A binder for this site on an NmrA-like domain-containing protein has to cover nonpolar side chains on a largely helical surface while accommodating the amides and charged groups among them. Burying hydrocarbon is generally favorable, but stripping water from a polar group is costly unless the binder supplies a new partner.

The target sequence is: MHLSSVGAHSASGYGSLSAHYDVENILQQIPNDVSIKFMRPTGFYNNLFRSMQSIKEKGAIISNHGGNKKEPWVSPFDIADAIAEEMELPFEGRTVRYIASDEVSPNELVKILGEAIGSPDFKWIEISDEEMLNGILDMGVNTKIAEGMVKMQASQRSGLLFEDFYRNKPIMGKIKFTDFAKDFALAVYLQL

The starting design, a 63-residue minibinder, is: MLYVVREDEGEGETVYFAVERGDLIIVLTWDFDTGPHLSATVYDKDDEEAKELLKRATLVVYV

The two are predicted to dock like this:
Amino acid sequence: MHLSSVGAHSASGYGSLSAHYDVENILQQIPNDVSIKFMRPTGFYNNLFRSMQSIKEKGAIISNHGGNKKEPWVSPFDIADAIAEEMELPFEGRTVRYIASDEVSPNELVKILGEAIGSPDFKWIEISDEEMLNGILDMGVNTKIAEGMVKMQASQRSGLLFEDFYRNKPIMGKIKFTDFAKDFALAVYLQL
Amino acid sequence: MLYVVREDEGEGETVYFAVERGDLIIVLTWDFDTGPHLSATVYDKDDEEAKELLKRATLVVYV
């Protein structure tokens, strides 16, 4: 069993996620009498804690991604639950399972989080790819890494990142974004 | 139940997400400070290292 990611279905177009494609390809070269389950989680809820400083200081998430298009997110609970379920099932051939808990758009995400943290004016501010790239470079990030981040977020905005997920949509997990928002609000309150 | 363990181990913070499911403890390891890398380790429910990890939980989320 291998923990991979959404976007691992293609060598290119998804920026920083291309490493997951490369690892899956290496594992596919193992002799065919070895069975492999590839587990592909979606956007990890807890990555939103990386935005906590910006949320507290600016009242916003600032990204070249944005809008009203729903996209899949996942809780660590549902990732672990899916892994445990697959460990109890037969391993036959090479299989892929996407893992997701809920679907929310960028604009829905900030509405739900804003209500949970008592900041109803919390916003998602969409900027251009060029503005995002320049902002990341100004923080001292390596150019190749910065370009990879911008390309990944652009693929979220276009929906291309999720096209294979929607062709292979899993049974959705138990932990909804509103459940996560309570944990996020608690972390903000406790200054974790 | 979801157990959350936060540990500062030298050059950065590591977050563990642990779930008990049947005869298994599933531990997801997340490096908060260096990237979005998530890995998984599967333990037997009686594994002492896994049980000691659960005792260090700083947050427990009922689900």

Nothing here is measured in an experiment; structures and binding effects alike are computational predictions.

The binder starts with its strands laid against the target. On its second strand, F17 meets target F44, N46 and P76, V19 meets target F77 and A80, and R21 forms a salt bridge with target D81. Its third strand brings L24, I26, L28 and W30 to the interface, and F32, in the following loop, rests on target R50. This design is the first running best.

Round 1 pairs L24F with W30I, and the double swap is predicted to compromise affinity for the target. On the binder, F24 touches target M87 just as leucine did. The smaller I30 keeps target F44 but lets go of N46 and N47, and the backbone of binder F32 loses its hydrogen bond to target R50. These losses may explain the decline, though neither swap is tested alone.

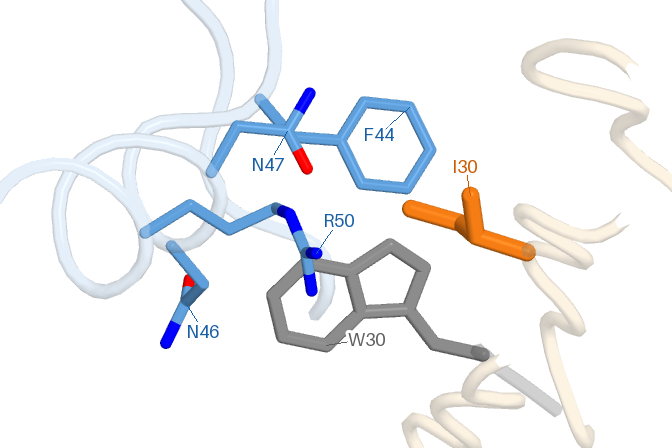
W30I is shown near target F44, N46, N47 and R50, with the old side chain gray, the new one orange and target residues blue. Each close-up shows one of several predicted models, with close polar atoms joined by dashes; only those that persist from model to model count as bonds in the text.

Round 2 tries L2N on the first strand. As a result, predicted affinity increases greatly. Leucine only grazed target P76 and F77, whereas asparagine settles against F77. Binder F17 and V60 also gain that ring, and R21 reaches target E85, although binder W30 loses target F44 and binder V63 loses target F77 and I175. The compact, polar side chain may allow a better fit around F77. This variant becomes the running best.

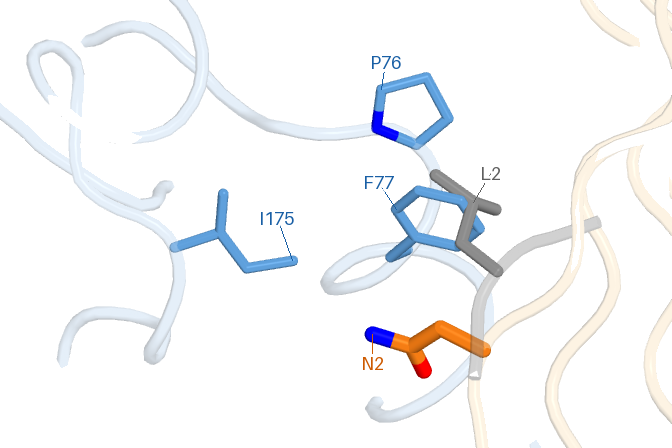
L2N is shown with target P76, F77 and I175.

Round 3 combines I26V and W30Q, and modelled binding probably improves. Valine, one carbon smaller, covers the same target A80, I83 and A84. Glutamine trades tryptophan's packing against target N46 for a hydrogen bond to N47, a natural pairing of amides, and binder V19 gains target D81. Either swap could be responsible, and both join L2N in the running best.

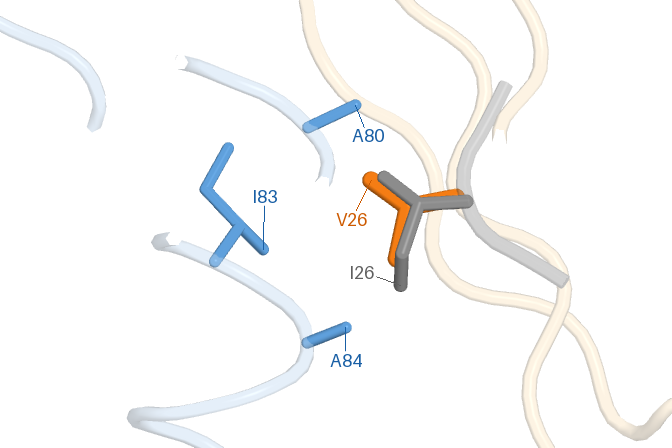
I26V is shown with target A80, I83 and A84.

Round 4 introduces N2R and P36L, which appear to compromise predicted binding severely. Arginine keeps target F77 and adds I175 and a salt bridge to D81. However, binder V60 loses target F77, and binder Y62 loses target I175 and D179. In the binder's loop, L36 lacks proline's faint touch on target F44 and N47. A new salt bridge evidently does not guarantee a better design.

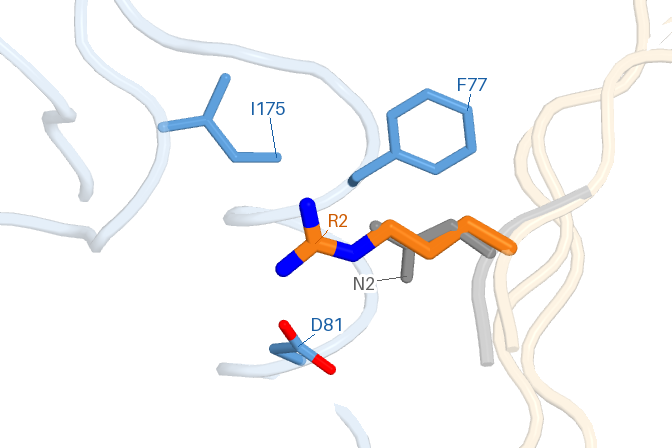
N2R is shown with target F77, D81 and I175.

Round 5 makes the swaps H37P and K55R, which are predicted to cut affinity sharply. Neither position, one in a loop and one in the binder's helix, holds a steady contact with the target before or after. Elsewhere, binder Y62 loses target D183, while binder V4 and L24 gain target F77 and E88, respectively. The contacts do not explain so large a drop, though proline may strain the loop.

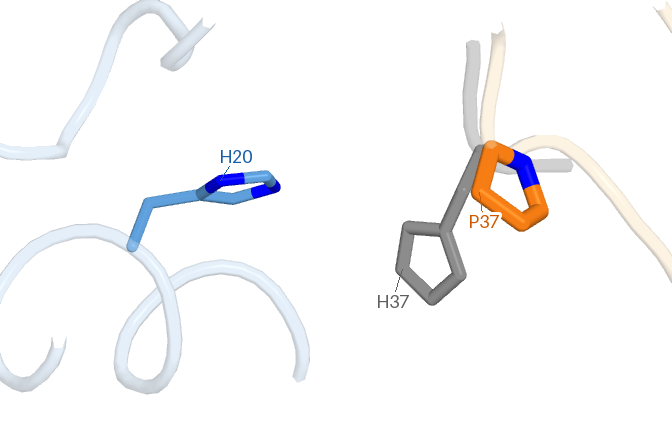
H37P is shown with target H20.

Round 6 brings V26R and H37N, and as a result computed affinity decreases steeply. The variant cannot be placed reliably on the target, so its contacts are unknown. Binder H37 had no lasting partner there, while V26 lay against target A80, I83 and A84. A long, charged arginine plausibly suits that nonpolar patch poorly, although H37N may contribute.

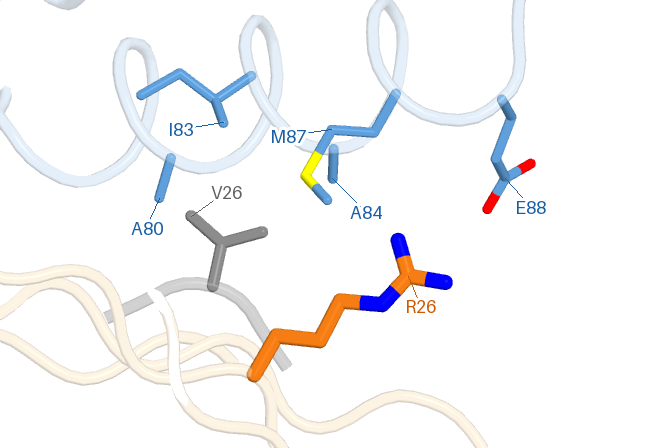
V26R is shown with target A80, I83, A84, M87 and E88.

Round 7 tests F17M alone, and binding is expected to deteriorate greatly. Methionine retains target P76 and F77 but loses N46. It is hydrophobic, like phenylalanine, but is a flexible chain with no flat face. The result suggests that shape matters here, perhaps because an aromatic ring packs well against the target's proline and phenylalanine rings.

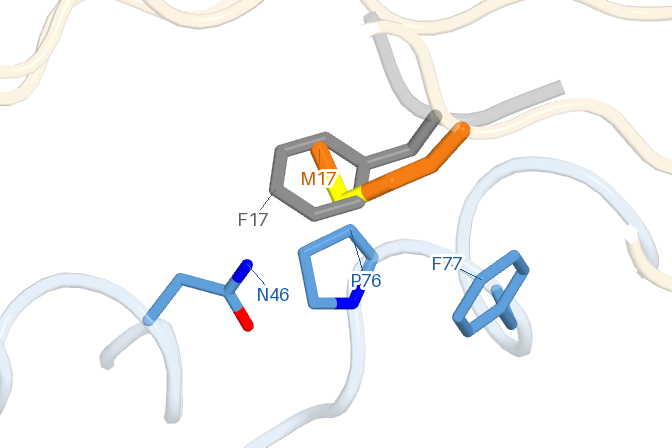
F17M is shown with target N46, P76 and F77.

Round 8 pairs F17L with P36D, which in the predictions appears to weaken binding greatly. The binder shifts on the target, and L17 touches target F44, N46 and P76 but misses F77. Binder D36 finds no steady partner, and R21 loses its salt bridge to target E85. New contacts, including a backbone hydrogen bond from binder T34 to target R50, apparently fail to compensate.

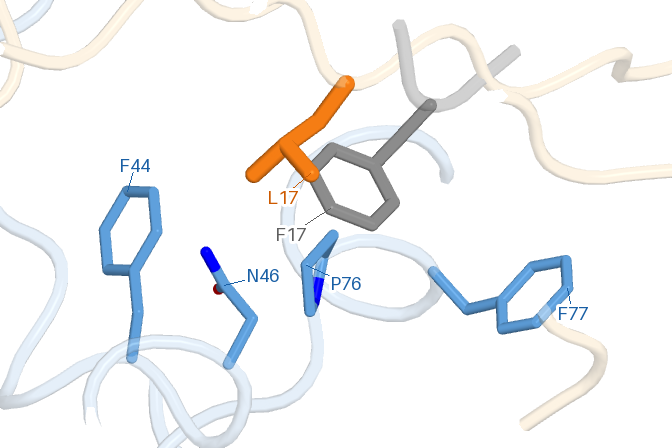
F17L is shown with target F44, N46, P76 and F77.

Round 9 installs L24P and L38P, and the pair heavily compromises predicted affinity. Binder position 24 leaves target M87 for A84 and E88, while position 38 stays on target F44. Binder D23 now lies close to target E88, bringing negative charges together. That repulsion may hurt, as may placing proline, which has no backbone amide hydrogen, in a strand.

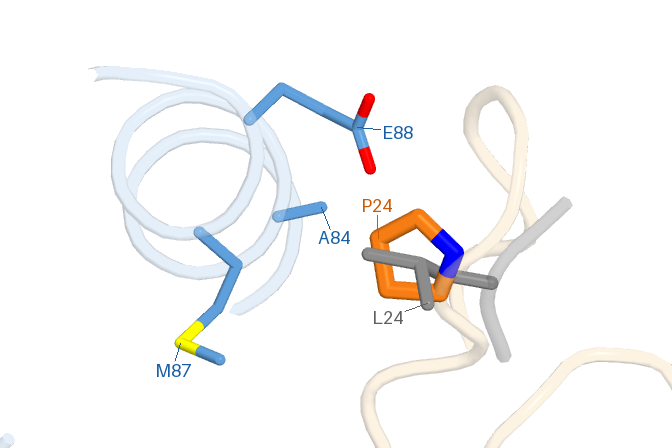
L24P is shown with target A84, M87 and E88.

Round 10 tries L28E with A40L, and predicted affinity falls a long way. No dependable bound arrangement emerges. Binder L28 had covered target P76, I79 and A80, where a glutamate would probably be buried without a countercharge. Binder A40, on the fourth strand, only brushed target L3 and I83, and a bulkier leucine could cause crowding there.

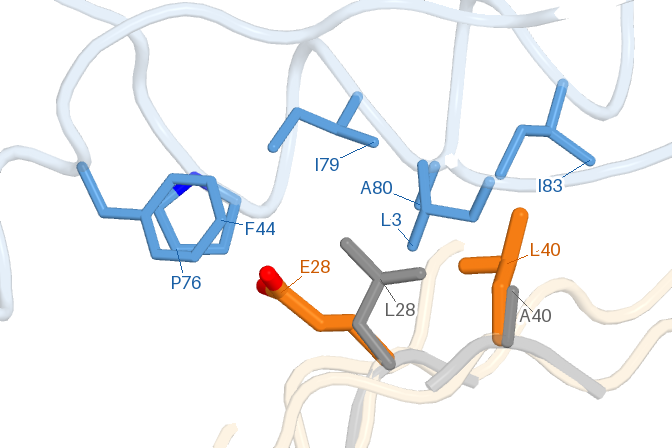
L28E and A40L are shown with the variant laid onto the earlier design's pose, beside target L3, F44, P76, I79, A80 and I83.

Round 11 takes F17L by itself, and for this variant modelled binding probably deteriorates greatly. Like methionine, leucine keeps target P76 and F77 but loses N46. Binder V19, V60 and Y62 also lose target D81, F77 and I175, respectively. F17L is therefore enough for a large predicted loss without P36D, which strengthens the case for the ring.

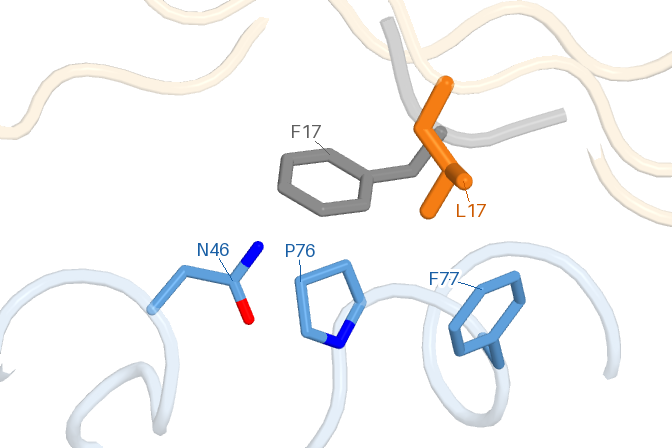
F17L is shown with target N46, P76 and F77.

Round 12 makes the swap Q30Y, which appears to be about neutral for computed binding. Tyrosine preserves the hydrogen bond to target N47 and adds packing against N46, with no evident benefit. Quite different side chains thus serve similarly here, perhaps because both supply that hydrogen bond. The running best keeps Q30.

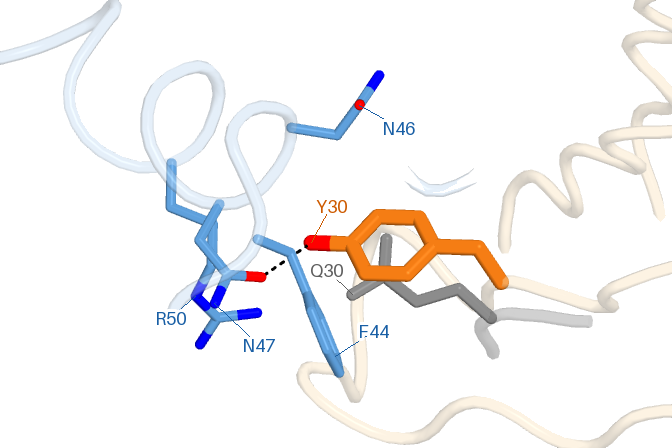
Q30Y is shown with target F44, N46, N47 and R50.

Round 13 combines F17A and V19I, swaps predicted to compromise affinity severely. The variant's position on the target is too uncertain for contacts to be read. Alanine removes the ring that lay on target N46, P76 and F77, while isoleucine adds bulk where valine met target F77, A80 and D81. Losing the ring would fit the earlier rounds as a cause, but V19I may share the blame.

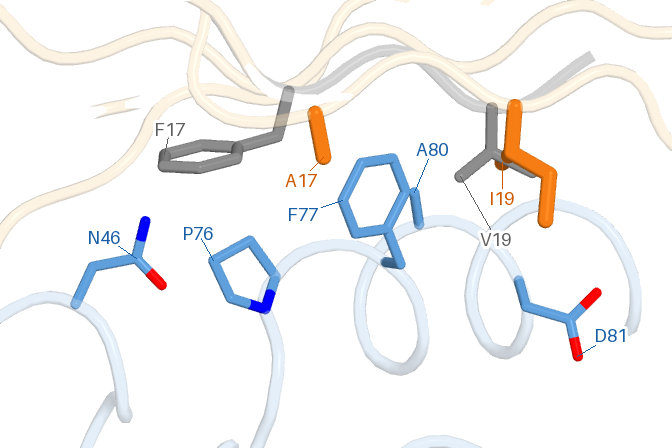
F17A and V19I are shown with target N46, P76, F77, A80 and D81.

Round 14 introduces N2H and F32G, and as a result predicted affinity decreases. Histidine stays on target F77 and hydrogen bonds to D81, while binder R21 loses its packing against that aspartate. Glycine gives up the contact with target R50 and may loosen the loop. As in round 4, a new bond from position 2 comes with an overall loss, and a second swap obscures the cause.

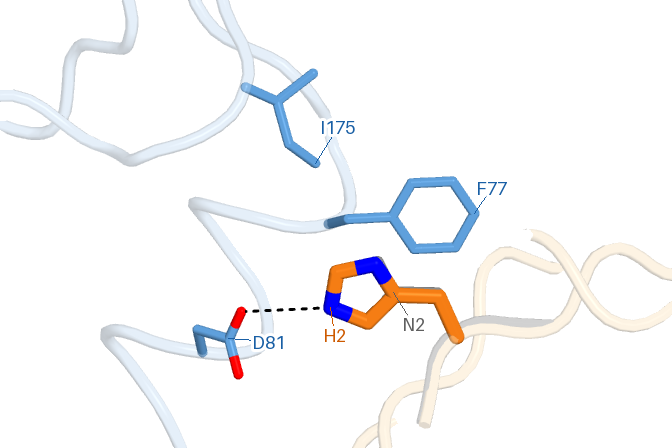
N2H is shown with target F77, D81 and I175.

Round 15 pairs F32R with V60A, and binding is expected to deteriorate. Binder R32 only skims target R50, where phenylalanine had packed, and binder A60 no longer reaches target F77. An aromatic face generally suits arginine better than another positive charge does, and alanine offers less surface than valine, so either swap could contribute.

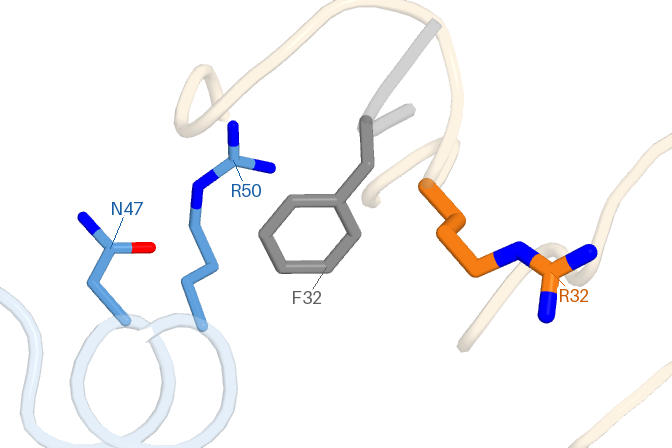
F32R is shown with target N47 and R50.

The best design overall is the one from round 3, carrying L2N, I26V and W30Q. It is predicted to bind far better than the start, and its interface is modelled with confidence.

Its sequence is: MNYVVREDEGEGETVYFAVERGDLIVVLTQDFDTGPHLSATVYDKDDEEAKELLKRATLVVYV

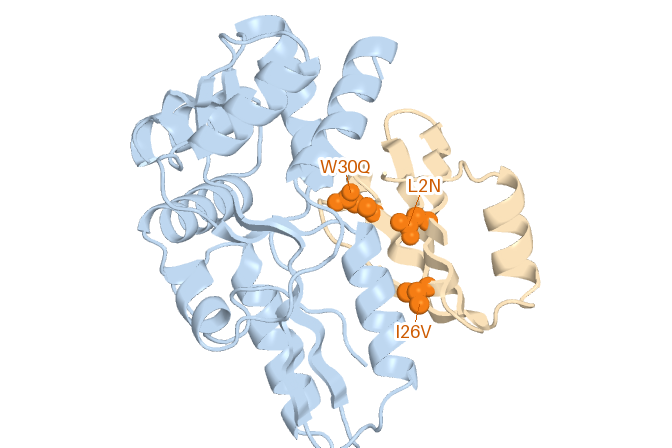
The whole final complex is shown with the target pale blue, the binder pale orange and the side chains changed by L2N, I26V and W30Q as orange spheres.

The predictions favor a binder that fits closely around target P76 and F77. That means phenylalanine at binder position 17, where neither leucine nor methionine substitutes, and asparagine at position 2, supported by V19 and V60. Beside this cluster, they favor modest aliphatic side chains, with binder L24, V26 and L28 covering target I79, A80, I83, A84 and M87.

Around those nonpolar contacts, the favored design matches the target's polar groups. Binder R21 pairs with target D81 and E85, glutamine or tyrosine at binder position 30 hydrogen bonds to target N47, binder F32 lies on target R50, and binder Y62 hydrogen bonds to target D183. The clearest thing to avoid is losing the ring at position 17. With less certainty, since the evidence comes from paired swaps, the predictions also disfavor charges at binder positions 26 and 28, new prolines at 24, 37 and 38, replacing P36 or F32, and gaining a polar bond at the expense of existing packing.